# Side-chain swaps in an antibody against ribosomal protein bS16

Our target was small ribosomal subunit protein bS16 from Deinococcus radiodurans: MVKIRLSRFGSAHNPHYRIVVADVRRPRDGGYIESLGHYDPRKTSENFLKIDVERANHWIAQGAQPTDTARRLLRSQGVKISKK

The starting antibody Fv, with VH and VL each numbered sequentially, was: VH: DVQLQESGPSLVKPSQTLSLTCSVTGDSVSRDYWSWIRKFPGNRLEYMGYVYGSKITGYNPSLKSRISITRDTSKNQYYLDLNSVTTEDTATYYCANLLDDYWGQGTLVTVSA VL: DIVLTQSPATLSVTPGNSVSLSCRASQSIYQFVHWYQQKSHESPRLLIKAASTRLSGIPSRFSGSGSGTDFTLSINSVETEDFGMYFCQQDLMFPPTFGGGTKLEIK

Here is the predicted structure of the unmutated complex.
């Protein structure tokens, strides 16, 4: 089973995220299949969110399951997925 | 211990298809994702692509029209096919799993008339 | 693609001395750079992941630092077994990309 999830880095007061494709059978610190982009929820620069839409569409078409937060971010950038 | 071993021709003529095999022991090729990486003369490394699961692939856009990576779970092998090669495809080819830092020994493929 | 520029291309050092190898990214990759060693006739070996995390079994004389666009691999008191090629690699965005390498050689 493959998920698209946020992988946190930074601090509790300045969190940053990678948006990653991961195999749920691997430990969370065991890496990921592909990194799709990054997200700064504090929006401290104009590049606070970047997603490779083509790669994200590919993984969604292959049945990858985004978490709720990842789904909202992916949709905001034009990735073809349901609202759920 | 996981081991990866490349095999295939060392010499390929221009315009032909370069075909390589990676044999995996100590792990199942169906369980993870498996990559091909090449090193050109002059030590430049290029990530070529991966295969994951039964049919999922990710290819470097620079190779997308020419590359195919497939697997055979019954033989525990995965394969590289690179079409329409030129002398610029001369390189040492590695099969690898970057997540777990597994690499084959590499195989030099020369493209020459 | 994210371009990684390594410098110098060749670094000559007498064993026992310390060196620093540079990797610069064309855009911020935060800490998502990894360092590999490749000795002659061997496959690459991961030394440092995520800019500064040394893998188990890697000698403590290897260390990594940096974030954003500028990264450094440091080798304190270089040993004869350390000579070879060193590559940085990013995995923030697909496809992963590698730097052009630094050759560490005996002076």
């Amino acid at each position: 089973m493959v998920k698209i999830r946020l992988s946190r880095f930074g601090s509790a007061h300045n969190p940053h995220y990678r948006i990653v494709v991961a195999d749920v059978r691997r430990p969370r610190d065991g890496g990921y299949i592909e990194s799709l982009g990054h997200y700064d929820p504090r929006k401290t620069s104009e590049n606070f969110l970047k997603i490779d839409v083509e790669r994200a569409n590919h993984w969604i078409a292959q049945g990858a399951q985004p978490t709720d937060t990842a789904r909202r971010l992916l949709r905001s950038q034009g990735v073809k997925i349901s609202k759920k | 211990d996981v081991q990866l071993q490349e095999s295939g021709p060392s010499l390929v003529k221009p315009s032909q298809t370069l075909s390589l095999t990676c044999s995996v022991t100590g792990d199942s090729v169906s369980r993870d994702y498996w990559s091909w990486i090449r090193k050109f003369p002059g030590n430049r490394l290029e990530y070529m692509g991966y295969v994951y699961g039964s049919k999922i692939t990710g290819y470097n856009p620079s190779l997308k029209s020419r590359i195919s990576i497939t697997r055979d779970t019954s033989k525990n092998q995965y394969y590289l096919d690179l079409n329409s090669v030129t002398t610029e495809d001369t390189a040492t080819y590695y099969c690898a799993n970057l997540l777990d830092d597994y690499w084959g020994q590499g195989t030099l493929v020369t493209v020459s008339a | 693609d994210i371009v990684l520029t390594q410098s110098p291309a060749t670094l000559s050092v007498t064993p026992g001395n310390s060196v620093s190898l540079s990797c610069r990214a064309s855009q911020s990759i935060y800490q998502f750079v990894h360092w590999y060693q490749q000795k002659s006739h061997e496959s690459p070996r991961l030394l440092i992941k995520a800019a500064s995390t040394r893998l188990s079994g890697i000698p403590s004389r290897f260390s990594g630092s940096g974030s954003g666009t500028d990264f450094t691999l440091s080798i304190n008191s270089v040993e004869t077994e350390d000579f070879g090629m060193y590559f940085c690699q990013q995995d923030l965005m697909f496809p992963p990309t590698f730097g052009g390498g630094t050759k560490l050689e005996i002076k």

Every structure and binding effect here was predicted by computer, and none was measured.

## VH Tyr52→Ile

We begin in CDR-H2, where Tyr52 lay against target Val2, Asp23, Ile33 and Trp59 and hydrogen-bonded to Asp23. With isoleucine there, the candidate scored far below the starting design, our first baseline. It could not be placed reliably on the target, perhaps because both ring and hydroxyl were gone.

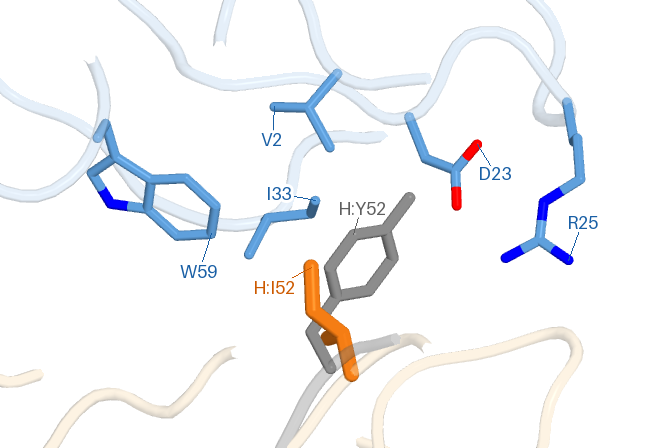
VH Tyr52→Ile is shown with the old side chain gray, the new one orange, and target Val2, Asp23, Ile33 and Trp59 blue. Here and below, any dashes link polar atoms that lie close in one sampled model; a bond that most other predictions lack is treated as absent in the text.

## VH Gly58→Ile

Further along that loop, Gly58 only grazed target Arg55. Isoleucine made the modelled interface deteriorate sharply, leaving the binding geometry uncertain. A bulky, greasy group may have been a poor neighbor for the charged arginine.

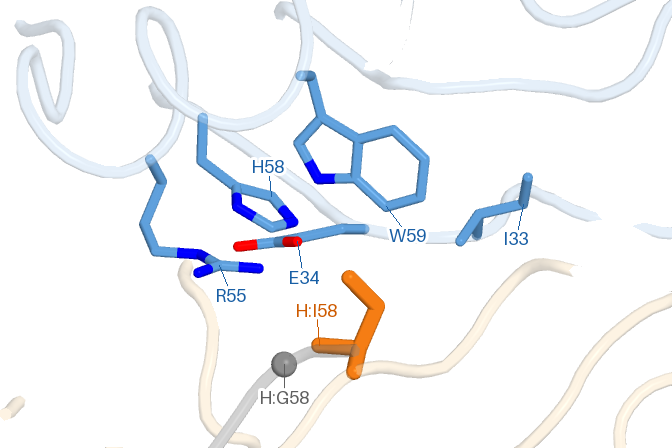
VH Gly58→Ile appears with target Glu34, Arg55 and Trp59.

## VL Phe32→Val and Met93→Tyr

Now to the light chain. Phe32 in CDR-L1 rested on target Phe9 and Arg18, while Met93 in CDR-L3 touched target Leu36, Gly37 and Lys50. The double swap came out far behind in the prediction, with no dependable arrangement to inspect. Either the lost ring or the added hydroxyl could have been responsible.

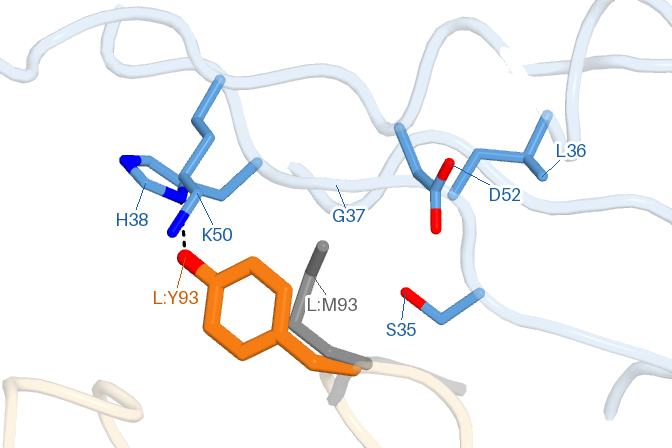
VL Met93→Tyr is drawn beside target Leu36, Gly37 and Lys50.

## VH Gly58→Trp and VL Phe32→Ile

This candidate put a large ring at the glycine near target Arg55 and removed the ring that met target Phe9 and Arg18. It was inferior by the score, and its contacts were unresolved. Crowding at one site and poorer packing at the other were both plausible.

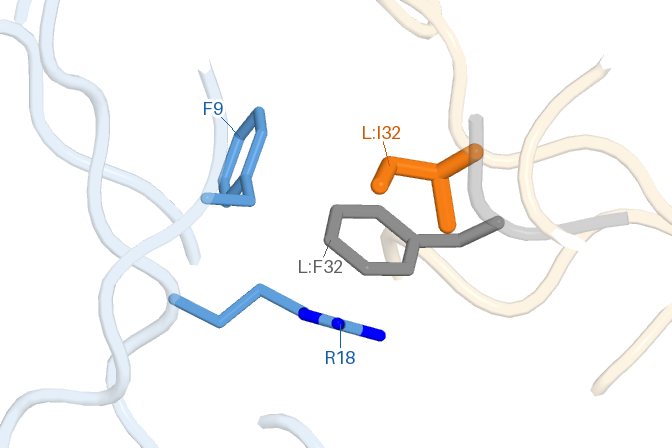
VL Phe32→Ile is shown with target Phe9 and Arg18.

## VH Gly58→Ser and VL Met93→Phe

Here the glycine beside target Arg55 became serine, and the methionine on target Leu36, Gly37 and Lys50 became phenylalanine. The modelled interaction got much stronger, and both swaps entered the baseline.

VH Ser58 hydrogen-bonded to target Arg55, while VH Tyr50 lost its own bond to that residue. VL Phe93 kept the methionine's contacts and reached target Ile51 and Asp52. Among other adjustments, VL Gln27 gained a hydrogen bond to target Lys50. A small polar group and a broader nonpolar surface may both have helped, but we cannot divide the credit.

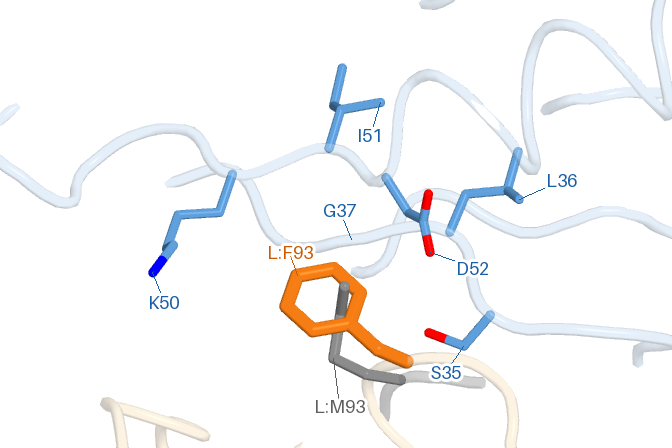
VL Met93→Phe appears among target Leu36, Gly37, Lys50, Ile51 and Asp52.

## VL Phe94→Glu

Next door in CDR-L3, Phe94 leaned on target Glu34. The glutamate candidate scored far below the new baseline and had no trustworthy placement. Replacing a packing surface with a negative charge beside another acid probably worked against it.

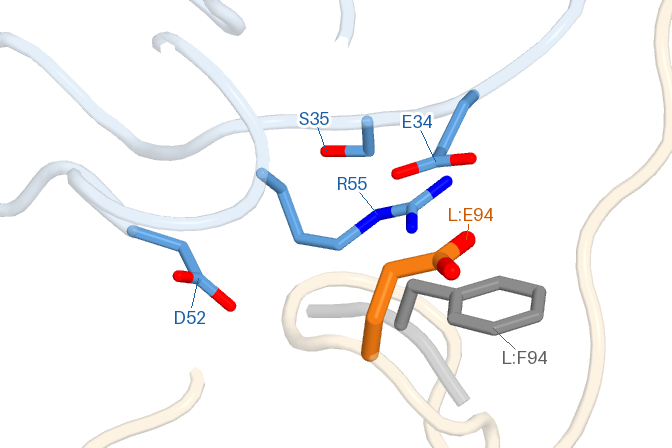
VL Phe94→Glu is overlaid on the earlier design's pose, with target Glu34, Asp52 and Arg55.

## VL Phe32→Trp and Phe93→Tyr

What about exchanging one aromatic for another? Phe32 touched target Phe9, Arg18 and His38, and Phe93 covered target Leu36, Gly37 and Lys50 through Asp52. With both replaced, the modelled interface deteriorated.

VL Trp32 kept those neighbors and added a hydrogen bond to target His38, but VL Tyr93 retained only target Lys50. Hydrogen bonds from VL Gln27 and the VL Leu92 backbone also disappeared. That pattern suggested a poorly accommodated tyrosine hydroxyl, although neither swap was tested alone.

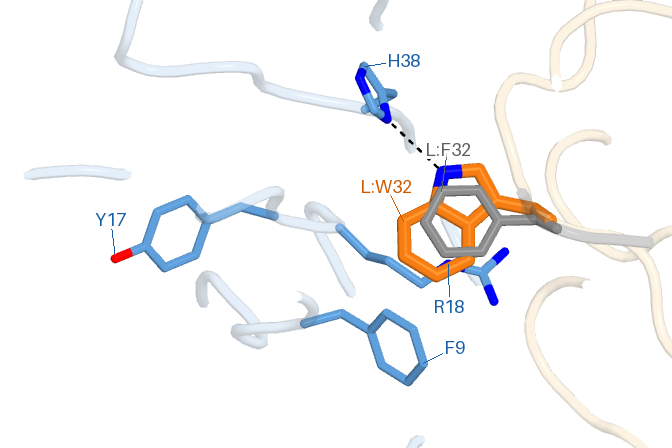
VL Phe32→Trp is drawn with target Phe9, Arg18 and His38.

## VH Tyr50→His

Back in CDR-H2, Tyr50 pressed against target Ile33 and hydrogen-bonded to target Glu34. Histidine proved far inferior by the score. It bonded to the backbone of target Ile33 instead, the antibody shifted, and VH Ser58 lost its bond to target Arg55. The shorter side chain apparently could not reproduce tyrosine's reach.

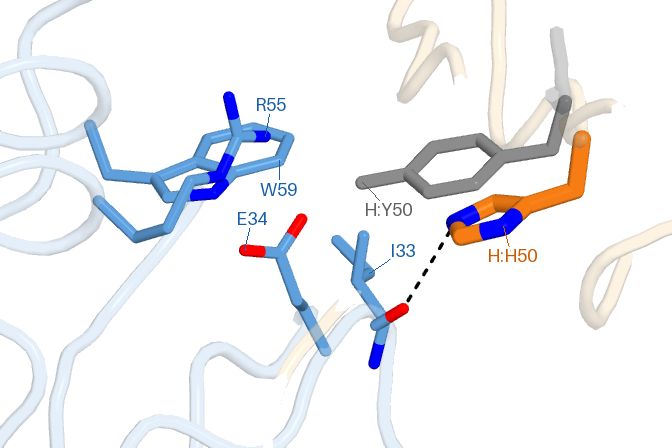
VH Tyr50→His appears beside target Ile33, Glu34 and Arg55.

## VH Tyr52→Thr

In this baseline, Tyr52 contacted target Asp23 and Ile33, still hydrogen-bonding to the aspartate. With threonine, the modelled interaction got weaker. Only the contact with target Ile33 survived. Like isoleucine earlier, threonine seemed unable to span both partners, even with a hydroxyl of its own.

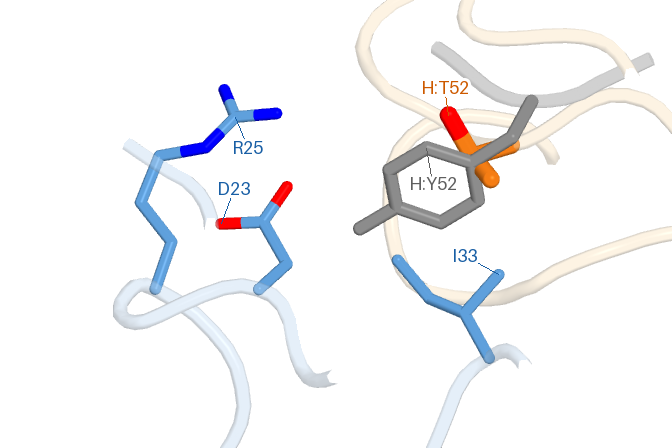
VH Tyr52→Thr is shown with target Asp23, Arg25 and Ile33.

## VL Asp91→Ser

Asp91 in CDR-L3 held target Arg18 through a salt bridge and a backbone hydrogen bond, and also bonded to target Tyr32. Serine came out far behind in the prediction. No reliable complex emerged, and the likeliest reason was the loss of the charge that paired with the arginine.

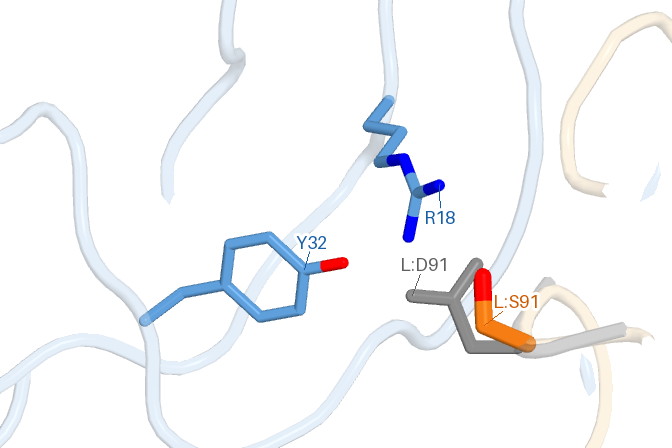
VL Asp91→Ser is overlaid on the earlier design's pose, with target Arg18 and Tyr32.

## VH Asp32→Thr

Another aspartate, Asp32 in CDR-H1, formed a salt bridge with target Arg26. The threonine candidate scored above the baseline, and the swap was carried forward. Yet threonine hardly reached that arginine, so the contacts did not explain the gain. One possibility was that the bridge had not repaid the cost of stripping water from its charges.

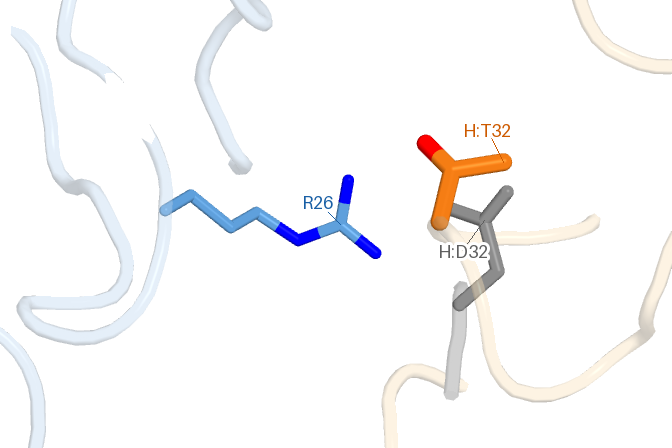
VH Asp32→Thr is drawn next to target Arg26.

## VL Phe94→Leu

We return to Phe94, still lying against target Glu34, this time with a nonpolar replacement. The modelled interface deteriorated greatly, and leucine's contacts could not be established. Taken with the glutamate result, this suggested that the broad, flat ring mattered beyond simple greasiness.

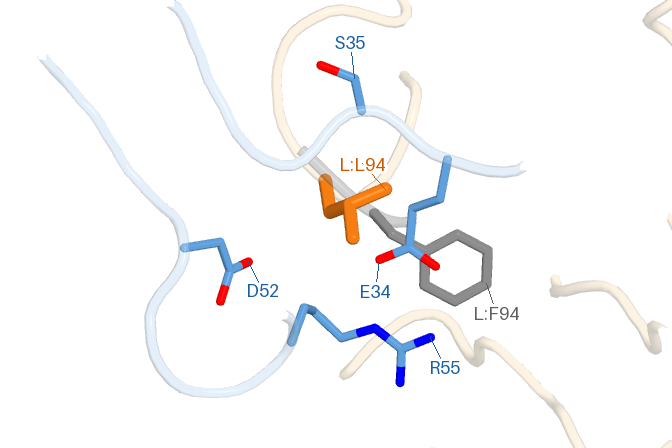
VL Phe94→Leu appears with target Glu34, Ser35 and Arg55.

## VH Thr32→Glu and VL Phe32→Ala

VH Thr32 just brushed target Arg26, whereas VL Phe32 sat against target Phe9, Arg18 and His38. Swapping both left the candidate behind in the prediction.

Glutamate restored the salt bridge, but alanine kept only a faint contact with target Arg18. Elsewhere, VH gained some packing and lost hydrogen bonds, including one from its Ser58 to target Glu34. The missing ring may have been costly, though the returning charge could also have contributed.

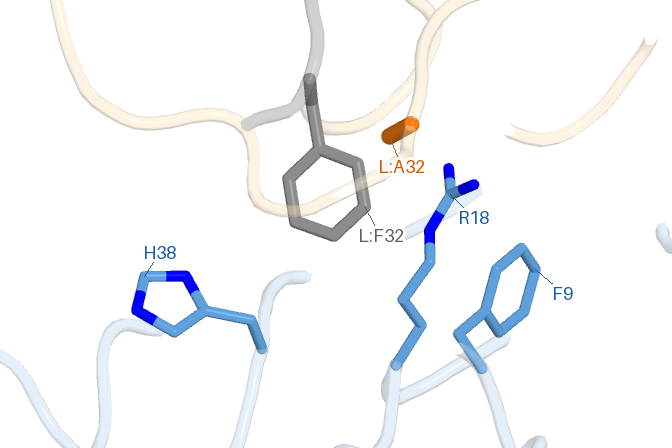
VL Phe32→Ala is shown beside target Phe9, Arg18 and His38.

## VL Asp91→Gln

Asp91 was still paired with target Arg18 when it was swapped for the longer, neutral glutamine. The modelled interaction got much weaker, with no well-defined placement. As with serine, hydrogen-bonding ability seemed no substitute for the negative charge.

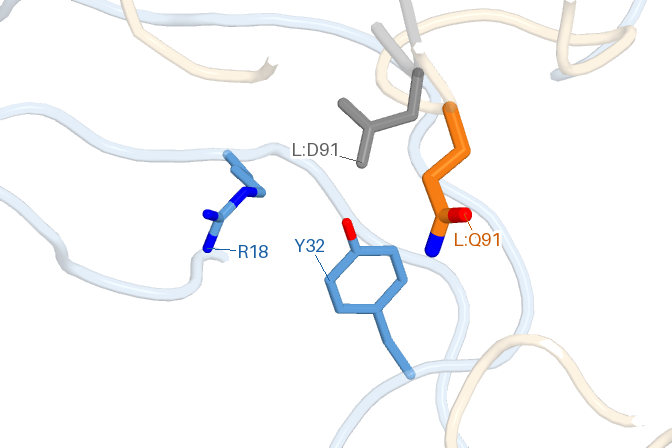
VL Asp91→Gln is drawn with target Arg18 and Tyr32.

## VL Phe93→Ile

By now Phe93 rested on target Leu36, Lys50 and Asp52. Isoleucine scored far below the baseline. It kept the latter two partners but lost target Leu36, suggesting that a compact, branched side chain could not cover this patch as phenylalanine did.

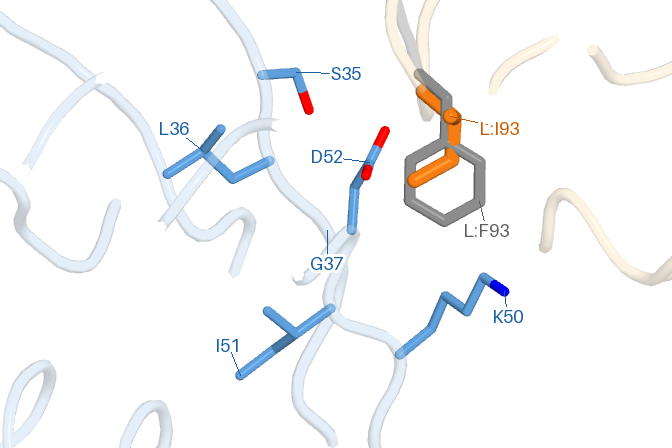
VL Phe93→Ile appears among target Leu36, Lys50 and Asp52.

## VH Tyr33→Ile

In CDR-H1, the antibody's Tyr33 lay against the target's Ile33. With isoleucine in its place, the modelled interface improved, and the swap was kept. The new side chain touched the same partner, so the contacts offered no clear explanation. A smaller aliphatic group may simply have fitted that nonpolar spot more comfortably.

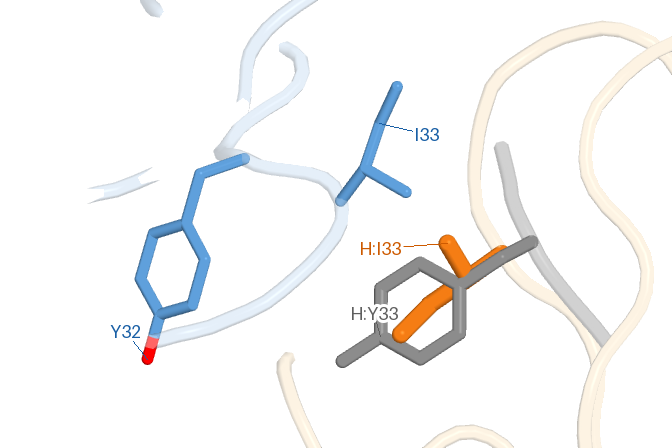
VH Tyr33→Ile is shown with target Tyr32 and Ile33.

## VH Asp32→Thr, Tyr33→Ile and Gly58→Ser with VL Met93→Phe

These four swaps made up the best design overall. It came out far ahead of the start in the prediction, and its interface was modelled with confidence.

Its sequence was: VH: DVQLQESGPSLVKPSQTLSLTCSVTGDSVSRTIWSWIRKFPGNRLEYMGYVYGSKITSYNPSLKSRISITRDTSKNQYYLDLNSVTTEDTATYYCANLLDDYWGQGTLVTVSA VL: DIVLTQSPATLSVTPGNSVSLSCRASQSIYQFVHWYQQKSHESPRLLIKAASTRLSGIPSRFSGSGSGTDFTLSINSVETEDFGMYFCQQDLFFPPTFGGGTKLEIK

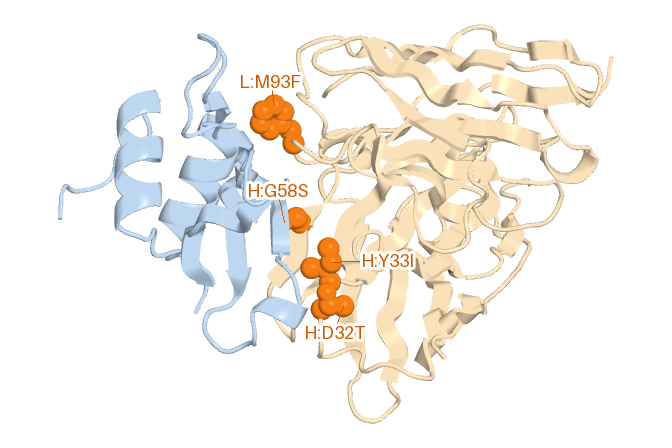
The whole complex is shown with the target pale blue, the antibody pale orange, and side chains that differ from the start as orange spheres.

So what did bS16 want from a binder? On VL, the predictions favored aspartate at 91 against target Arg18, phenylalanine at 93 across target Leu36, Lys50 and Asp52, and phenylalanine at 94 against target Glu34. Phenylalanine also seemed preferred at VL 32, beside target Phe9, Arg18 and His38, although it was only ever changed alongside another residue.

On VH, they favored tyrosines at 50 and 52, which touched target Ile33 while hydrogen-bonding to target Glu34 and Asp23, respectively. They also favored neutral threonine at VH 32 and isoleucine at VH 33. A small, polar serine at VH 58 bonded to target Glu34 and Arg55, though its benefit was never isolated.

The predictions argued against shortening those two tyrosines, removing the CDR-L3 rings, neutralizing VL Asp91 or putting bulk at VH 58. Salt bridges had to be judged individually: the models favored keeping the one to target Arg18 and letting go of the one from VH 32 to target Arg26.